A binder for this site has to cover a long, chemically uneven stretch of helix. The target is the flagellar protein FliJ from Aureimonas, possibly just one domain of it. One of its helices presents arginines and a lysine mixed with small hydrophobic residues. Another offers alanines, valines and leucines, interrupted by charged side chains. The problem is to cover the greasy patches while giving the charges between them suitable neighbors.

The target sequence: MSEGKRSDRLARVLAVQERKRQQAEWALAELVREQKGLEDTRDELLDTLGAQSLMQGLFLDAKVSALRRNDLALAAVSAKQLDARERVRAENMTEKRVERAAEAALVEDRIAQDAVELLSALEDHLVARAASLE

The starting design, a 92-residue minibinder: SEREELREELIKAAIYYIKYIEYYSNYVARLLQDIIEELRRRAGGGDGDDDDDDDHEIKIELLEEDKADVRARTREQIIRLIIIIIIIIIIS

Modelled complex:
């Protein structure tokens, strides 16, 4: 009767699940940082375009092309970010379900132990009274 | 009689605890099963993450073991309460 082994199993499941949620959160944070970097690059390119009025033509074409590539990258990161946010939500929900199961298991343990202890004590009392009186 | 009244109360309490333990054990087993089914869907339904197969299998294995333990423990506790009821009846 190893009561601690059941509690250890659910604690291990929760620890693994917490690590999975953290990994999902780190992946989302990385995408957020990537988006910020792309936005900063876009702003730098736009500022450079404003300062380059004397050198038109080929330099302008290169910067417009860089802006287009940057916008495509932003769209790709935005799509990845949507998936990452969904993953964080799913892992958080799984973590909550494991927490609820662990809490319910502790309550179940308490109920079962209380019932056995109370009724066993009353049983002992009845046996002792029967033996002493009859 | 006072002894007979106490005996009846003890039998009622034991039956009450049997029903309560059974209900709560089914609730815990359902919570565990819901998690297991969700993890299997994510691993086997084509929506799974290739990097996390070992983690899903570990979680599923631990949860299946806990569900089996809930069933075995509930059976043992109910048997203990039934034995207590039988002893109470025999003493009377």
């Amino acid at each position: 009767m190893s009561e601690g082994k059941r509690s250890d199993r659910l604690a291990r499941v929760l620890a693994v699940q917490e690590r999975k949620r953290q990994q999902a959160e780190w992946a989302l944070a990385e995408l957020v940082r990537e988006q910020k970097g792309l936005e900063d690059t876009r702003d730098e390119l736009l500022d450079t375009l404003g300062a380059q009025s004397l050198m038109q033509g080929l330099f302008l074409d290169a910067k417009v092309s860089a802006l287009r590539r940057n916008d495509l990258a932003l769209a790709a990161v935005s799509a990845k970010q949507l998936d990452a946010r969904e993953r964080v939500r799913a892992e958080n929900m799984t973590e909550k379900r494991v927490e609820r199961a662990a809490e319910a298991a502790l309550v179940e343990d308490r109920i079962a132990q209380d019932a056995v202890e109370l009724l066993s004590a009353l049983e002992d009392h009845l046996v002792a009274r029967a033996a002493s009186l009859e | 009689s006072e002894r007979e009244e106490l005996r009846e109360e003890l039998i009622k309490a034991a039956i009450y605890y049997i029903k309560y333990i059974e209900y709560y054990s089914n609730y815990v087993a359902r919570l565990l099963q819901d998690i297991i089914e969700e993890l299997r869907r994510r691993a086997g339904g084509g929506d799974g993450d290739d990097d996390d197969d070992d983690d899903h299998e570990i979680k599923i294995e631990l949860l299946e073991e806990d569900k089996a333990d809930v069933r075995a423990r509930t059976r043992e506790q109910i048997i203990r309460l039934i034995i207590i009821i039988i002893i109470i009846i025999i003493i009377s």

The binder has two helices joined by a loop rich in glycine and aspartate. Its first helix runs along the target from Leu126 to Glu91. Its second begins near the target's Lys20, passes Val13 and Arg9, and ends near Leu126. Each new design is built on the best design so far and compared with it. All the structures and binding effects here come from computation, and none has been measured.

The R3V substitution seems to do nothing to predicted binding. Arg3, at the tip of the binder's first helix, only grazes the target's Ala130, and valine similarly grazes Arg129. There is apparently little to gain or lose in this swap, and it is dropped.

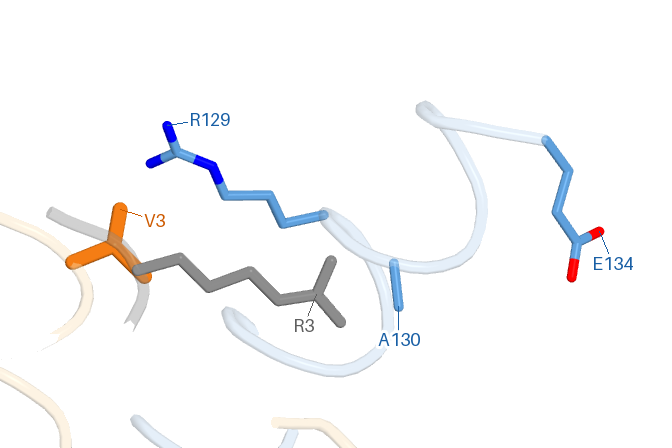
R3V near the target's Arg129, Ala130 and Glu134, with the old side chain in gray, the new one in orange and target residues in blue. The close-ups each come from a single predicted structure, whose polar contacts are dashed; a bond that most other predictions lack is treated as absent in the text.

Next is D49E, and predicted binding stays about the same. In the binder's loop, Asp49 forms a salt bridge with the target's Arg87, whereas the longer glutamate hardly reaches a contact with it. A charge pair on a presumably flexible, water-exposed loop may be worth little. Asp49 stays.

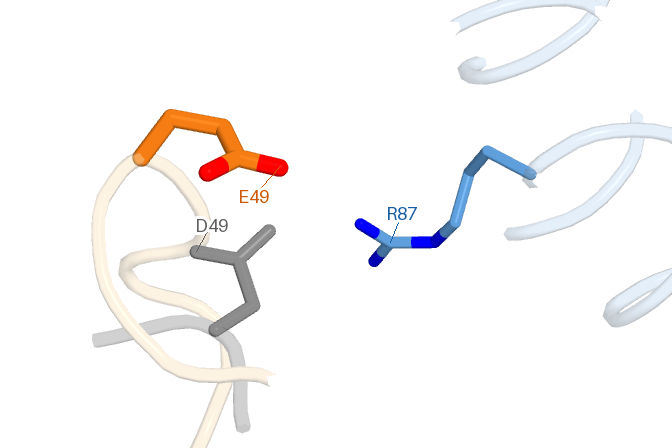
D49E beside the target's Arg87, with the old binder laid onto the new pose.

The predicted verdict on H56N is improved binding. His56, early in the binder's second helix, brushes the target's Lys20, and the smaller asparagine has no stable contact with the target at all. The contacts don't explain the gain. H56N is carried forward.

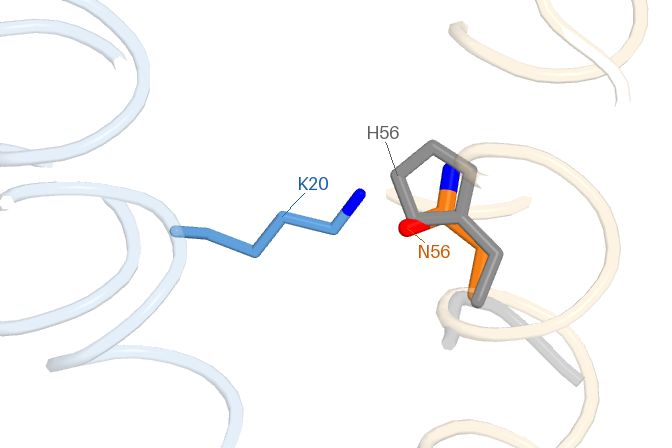
H56N and the target's Lys20.

After L6E, computed binding to the target improves. Neither leucine nor glutamate at this position in the first helix keeps a contact with the target. Elsewhere, the binder's Arg3 gains a hydrogen bond to Ser132, its Leu10 packs against His125, and its Val70 meets Glu108. The effect is presumably indirect, perhaps a small change in how the helices settle. L6E joins H56N in the best design so far.

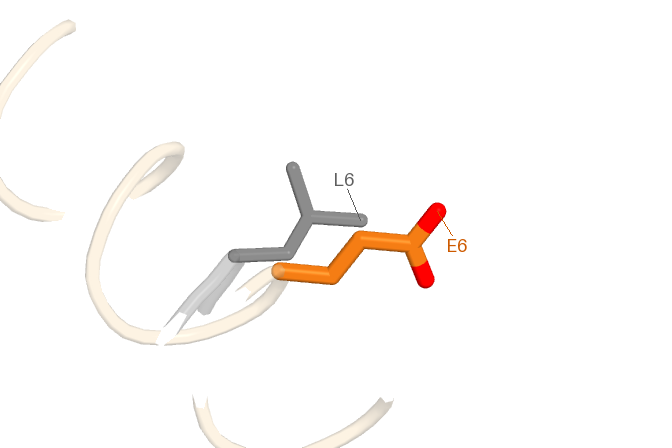
L6E, with no target residue close enough to be drawn.

With L62D, the binder is predicted to bind far worse. Leu62, in its second helix, rests against the target's Arg9, Arg12 and Val13. Aspartate barely reaches Arg9, and the binder's Asp52 also loses its salt bridges to Lys20 and Arg87. An acid looks a natural partner for arginines, but their side chains have long hydrocarbon stems. Together with Val13, these probably form a greasy patch that a short, charged residue cannot cover. Leu62 stays.

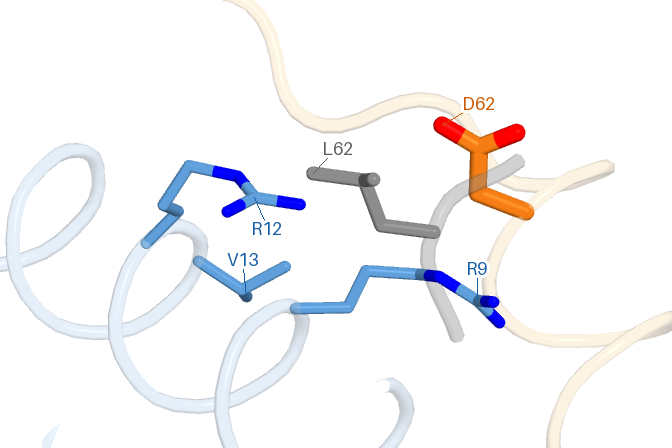
L62D among the target's Arg9, Arg12 and Val13.

If E38T goes ahead, the best design so far is expected to be matched. Glu38, in the binder's first helix, trades its salt bridge with the target's Arg97 for a hydrogen bond from threonine. A neutral polar partner seems to serve about as well as a charged one, and the substitution is not kept.

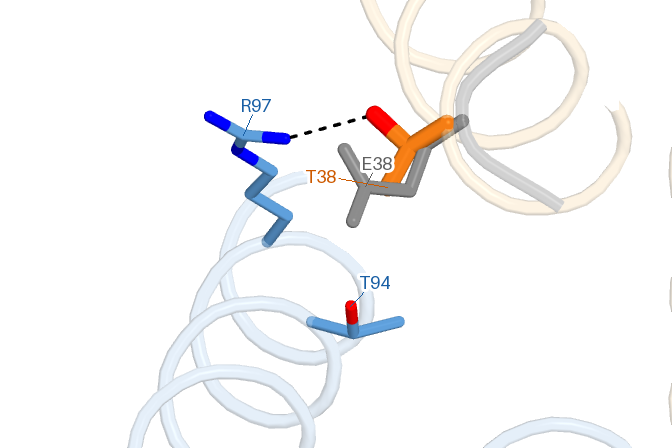
E38T with the target's Thr94 and Arg97.

The combination Y20L/V70K/I91T seems to hurt predicted binding badly. Beforehand, the binder's Tyr20 lies against the target's Ile111, Val70 against Glu108, and Ile91 against Leu126 and Arg129. Afterward, the binder cannot be placed with confidence, so the new contacts are unknown. Lysine brings positive charge near the target's arginine-rich patch, and threonine weakens a hydrophobic surface. Either could matter, as could losing the aromatic ring, but no single substitution can be blamed. All are discarded.

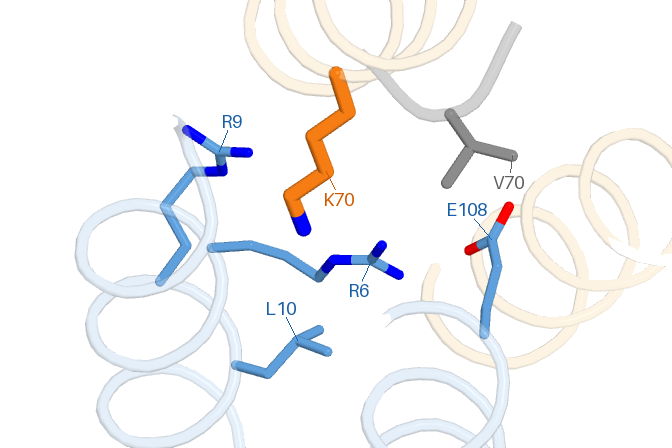
V70K near the target's Arg6, Arg9, Leu10 and Glu108, with the variant laid onto the earlier design's pose.

For Y20I/D55Y/L81I, predicted binding holds level with the best design so far. The binder's Ile20 still covers the target's Ile111, suggesting that this contact does not need a ring. Tyr55 keeps the aspartate's contact with Val16 and gives up Lys20 for a hydrogen bond to Arg19. Ile81 holds on to Leu119 but loses Leu118. These changes may be individually harmless or may cancel out, and none is retained.

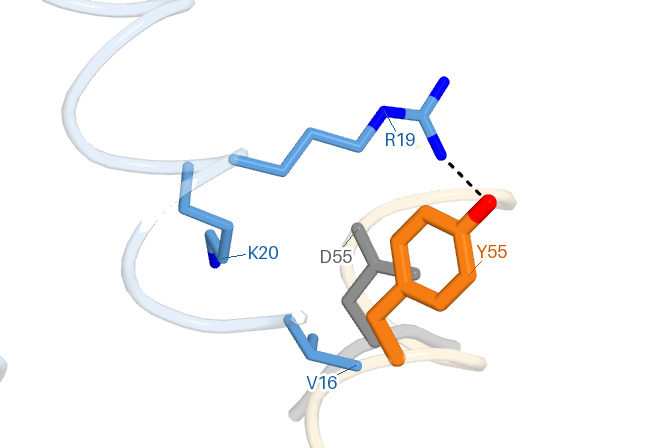
D55Y beside the target's Val16, Arg19 and Lys20.

The computed verdict on L10I is essentially unchanged binding. Leu10, in the binder's first helix, touches the target's Leu122 and His125, while isoleucine touches only Leu122. The binder's Arg3 also loses its hydrogen bond to Ser132. Keeping the hydrophobic contact appears to be enough, and Leu10 remains.

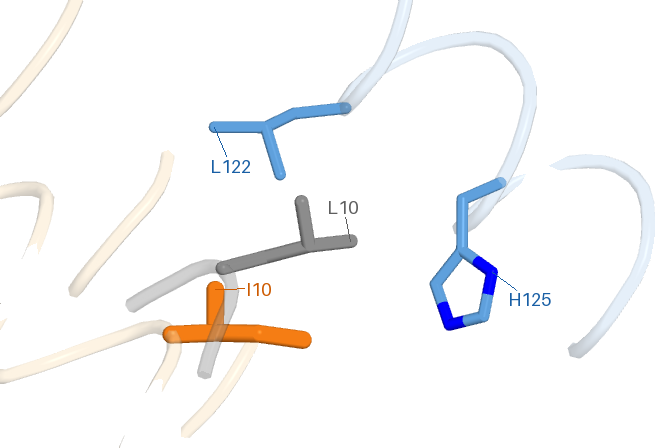
L10I with the target's Leu122 and His125.

After Y24Q, predicted binding is much as before. Tyr24, midway along the binder's first helix, spreads over the target's Ala104, Val107, Glu108 and Ile111. Glutamine still lies against the last three and makes a hydrogen bond to the backbone of Ala104. Its methylene groups and amide together may make up for the ring. Without a gain, the tyrosine stays.

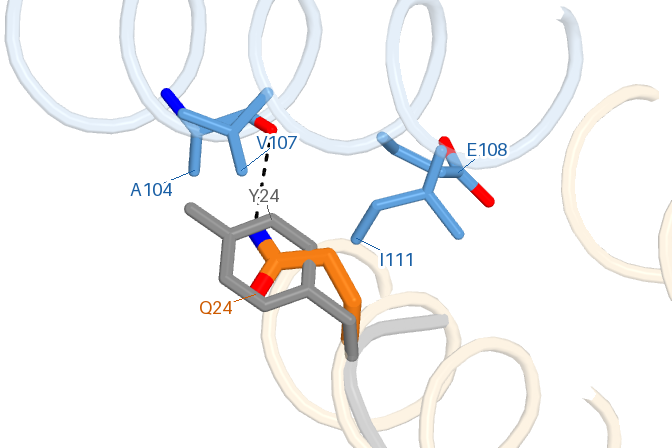
Y24Q against the target's Ala104, Val107, Glu108 and Ile111.

If D55Q is made, the binder should bind about equally well, by prediction. Asp55, in its second helix, sits against the target's Val16 and Lys20, and glutamine only skims them. Since tyrosine also fits here as part of a combination, the position seems to demand neither negative charge nor a particular shape. Asp55 is kept.

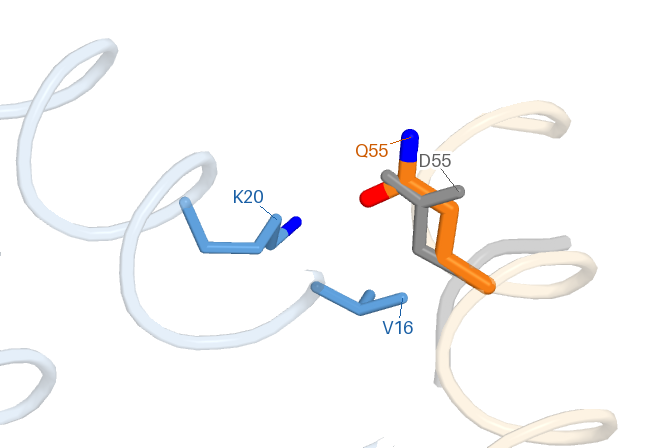
D55Q near the target's Val16 and Lys20.

With D52V/L62M/D66E, the best design so far is matched in modelled binding. The binder's Val52 gives up the salt bridges to the target's Lys20 and Arg87. Glu66 preserves those that aspartate makes with Arg6 and Arg9, and the binder's Glu65 adds one to Arg9. Met62 covers Arg9, Arg12 and Val13 just as leucine does, which supports the idea that this patch wants a long hydrophobic side chain. The set is not carried forward.

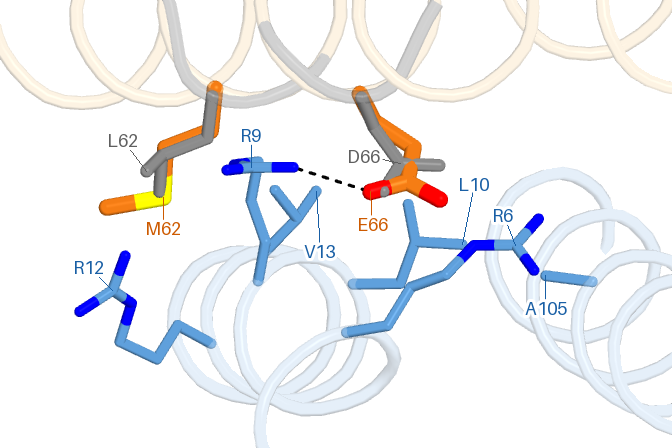
D66E and L62M with the target's Arg6, Arg9, Leu10, Arg12 and Val13.

The combination K59Q/I84L/I91L seems to help predicted binding. All three positions are in the binder's second helix. Lys59 packs against the target's Val13 and Val16 and hydrogen-bonds to Gln17, but it puts a positive charge close to Lys20. Glutamine keeps those contacts, removes the like-charge pairing, and adds hydrogen bonds to Lys20 and the backbone of Val13.

Farther along, the binder's Leu84 keeps the target's Leu119 and Leu122 and also reaches Glu123. Leu91 leaves Leu126 but stays against Arg129, adding a hydrogen bond through its own backbone. Relief of charge repulsion is a plausible contributor, although the three substitutions arrive together and none can take the credit alone. All become part of the best design so far.

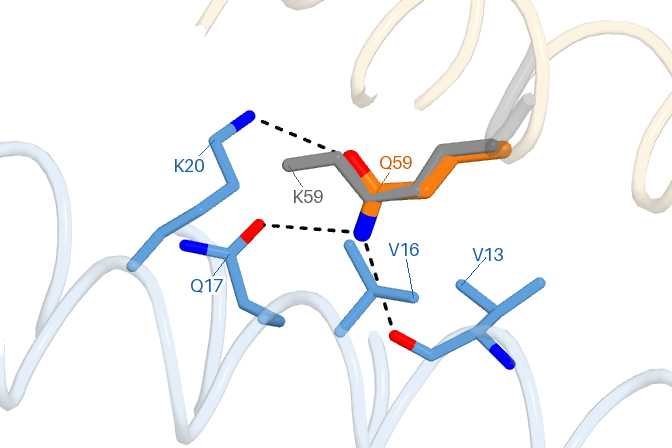
K59Q among the target's Val13, Val16, Gln17 and Lys20.

Next is D66N, and computed binding hardly moves. The binder's Asp66 forms salt bridges with the target's Arg6 and Arg9. Asparagine replaces them with hydrogen bonds to Arg9 and the backbone of Arg6. Polar contact may be sufficient, particularly with other binder acids nearby. Asp66 stays.

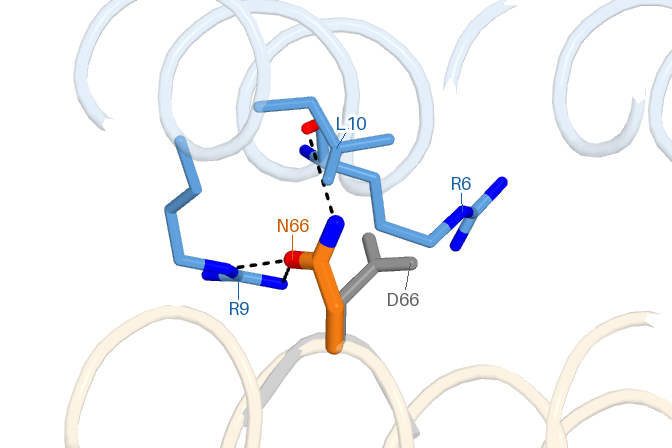
D66N with the target's Arg6, Arg9 and Leu10.

The predicted verdict on A13K/D52N/I88V is about the same binding. The binder's Lys13 packs against the target's Leu118, which alanine scarcely touches. Asn52 removes a negative charge near Glu91 but makes only glancing contacts. The smaller Val88 keeps Leu126 while losing Leu122 and His125. Gains and losses may offset each other, and the set is left behind.

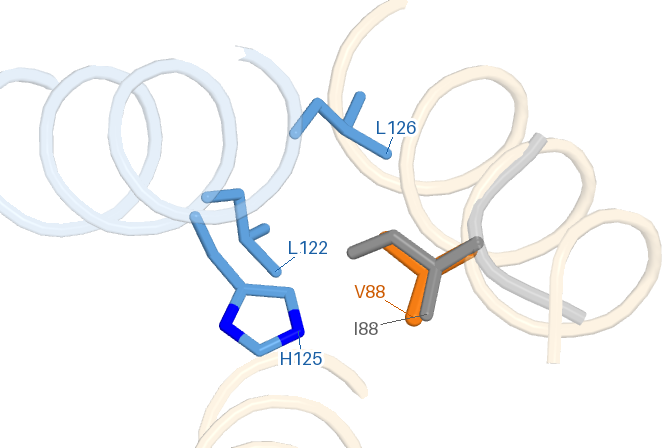
I88V beside the target's Leu122, His125 and Leu126.

After R42E, modelled binding is roughly unchanged. Arg42, at the end of the binder's first helix, forms a salt bridge with the target's Glu91 and hydrogen bonds with Thr94 and the backbone of Ala90. Glutamate loses these and sits near the like-charged Glu91, but it finds a salt bridge with Lys20. With both charges within reach, this spot can apparently accommodate either sign. Arg42 remains.

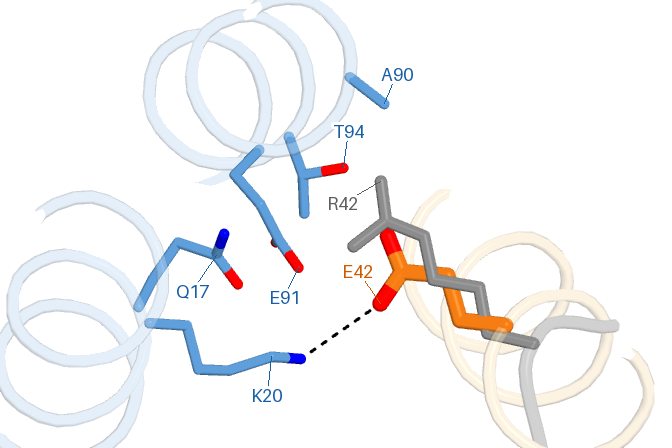
R42E among the target's Gln17, Lys20, Ala90, Glu91 and Thr94.

If Q77L is made, the binder is predicted to bind about as well. Gln77, in its second helix, rests on the target's Ala112 and hydrogen-bonds to its backbone. Leucine keeps only the packing, while the binder's Tyr17 and Ile21 gain contact with Ile111 and its Ala13 with Leu118. The extra hydrophobic contact may balance the lost bond. The substitution is not kept.

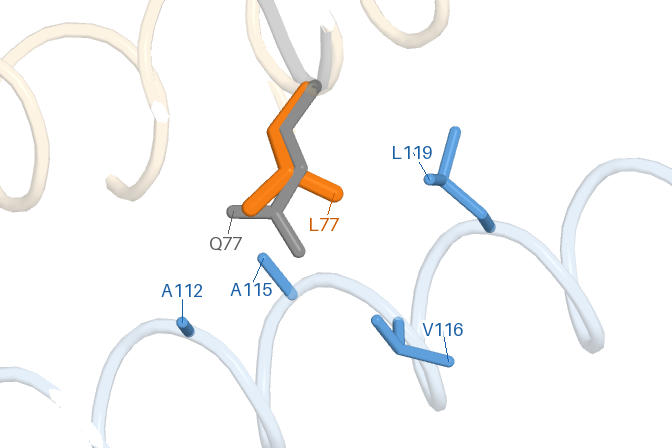
Q77L near the target's Ala112, Ala115, Val116 and Leu119.

The best design overall carries L6E/H56N/K59Q/I84L/I91L. It is predicted to bind far better than the starting design, with a confidently modelled interface.

Its sequence: SEREEEREELIKAAIYYIKYIEYYSNYVARLLQDIIEELRRRAGGGDGDDDDDDDNEIQIELLEEDKADVRARTREQIIRLIILIIIIIILS

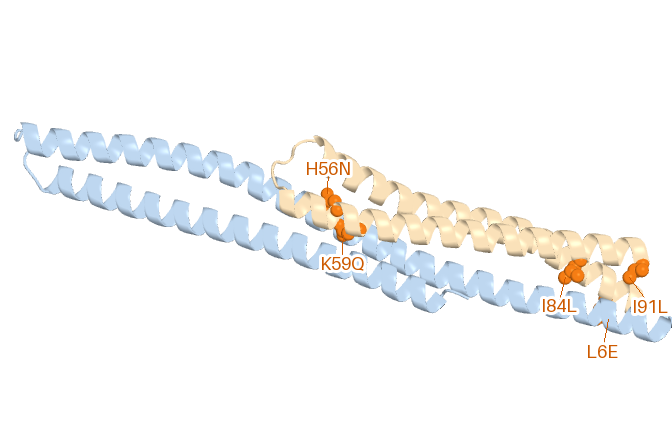
The final complex, with the target in pale blue, the binder in pale orange and side chains that differ from the start as orange spheres.

For this target, the predictions favor continuous hydrophobic cover with compatible polar groups alongside. The binder's Tyr17, Tyr20, Tyr24, Val28, Leu31 and Ile35 follow the target from Leu118 to Arg97, while its Leu81, Leu84, Ile87 and Ile88 cover the leucine-rich stretch from Leu118 to Leu126. Several of these positions are untested, and rings seem optional at 20 and 24. The clearest preference is at binder position 62, for leucine or methionine over the target's Val13 and the stems of Arg9 and Arg12.

Near the target's Lys20, the favored design has neutral amides at binder positions 56 and 59, the latter introduced together with leucines at 84 and 91. Position 66 takes an acid or an amide facing Arg6 and Arg9, and position 6 does better with glutamate than leucine despite making no contact. Individual salt bridges from positions 38, 42, 49 and 66 look replaceable. The predictions argue against the Y20L/V70K/I91T combination, and against putting aspartate at 62 simply because arginines are nearby.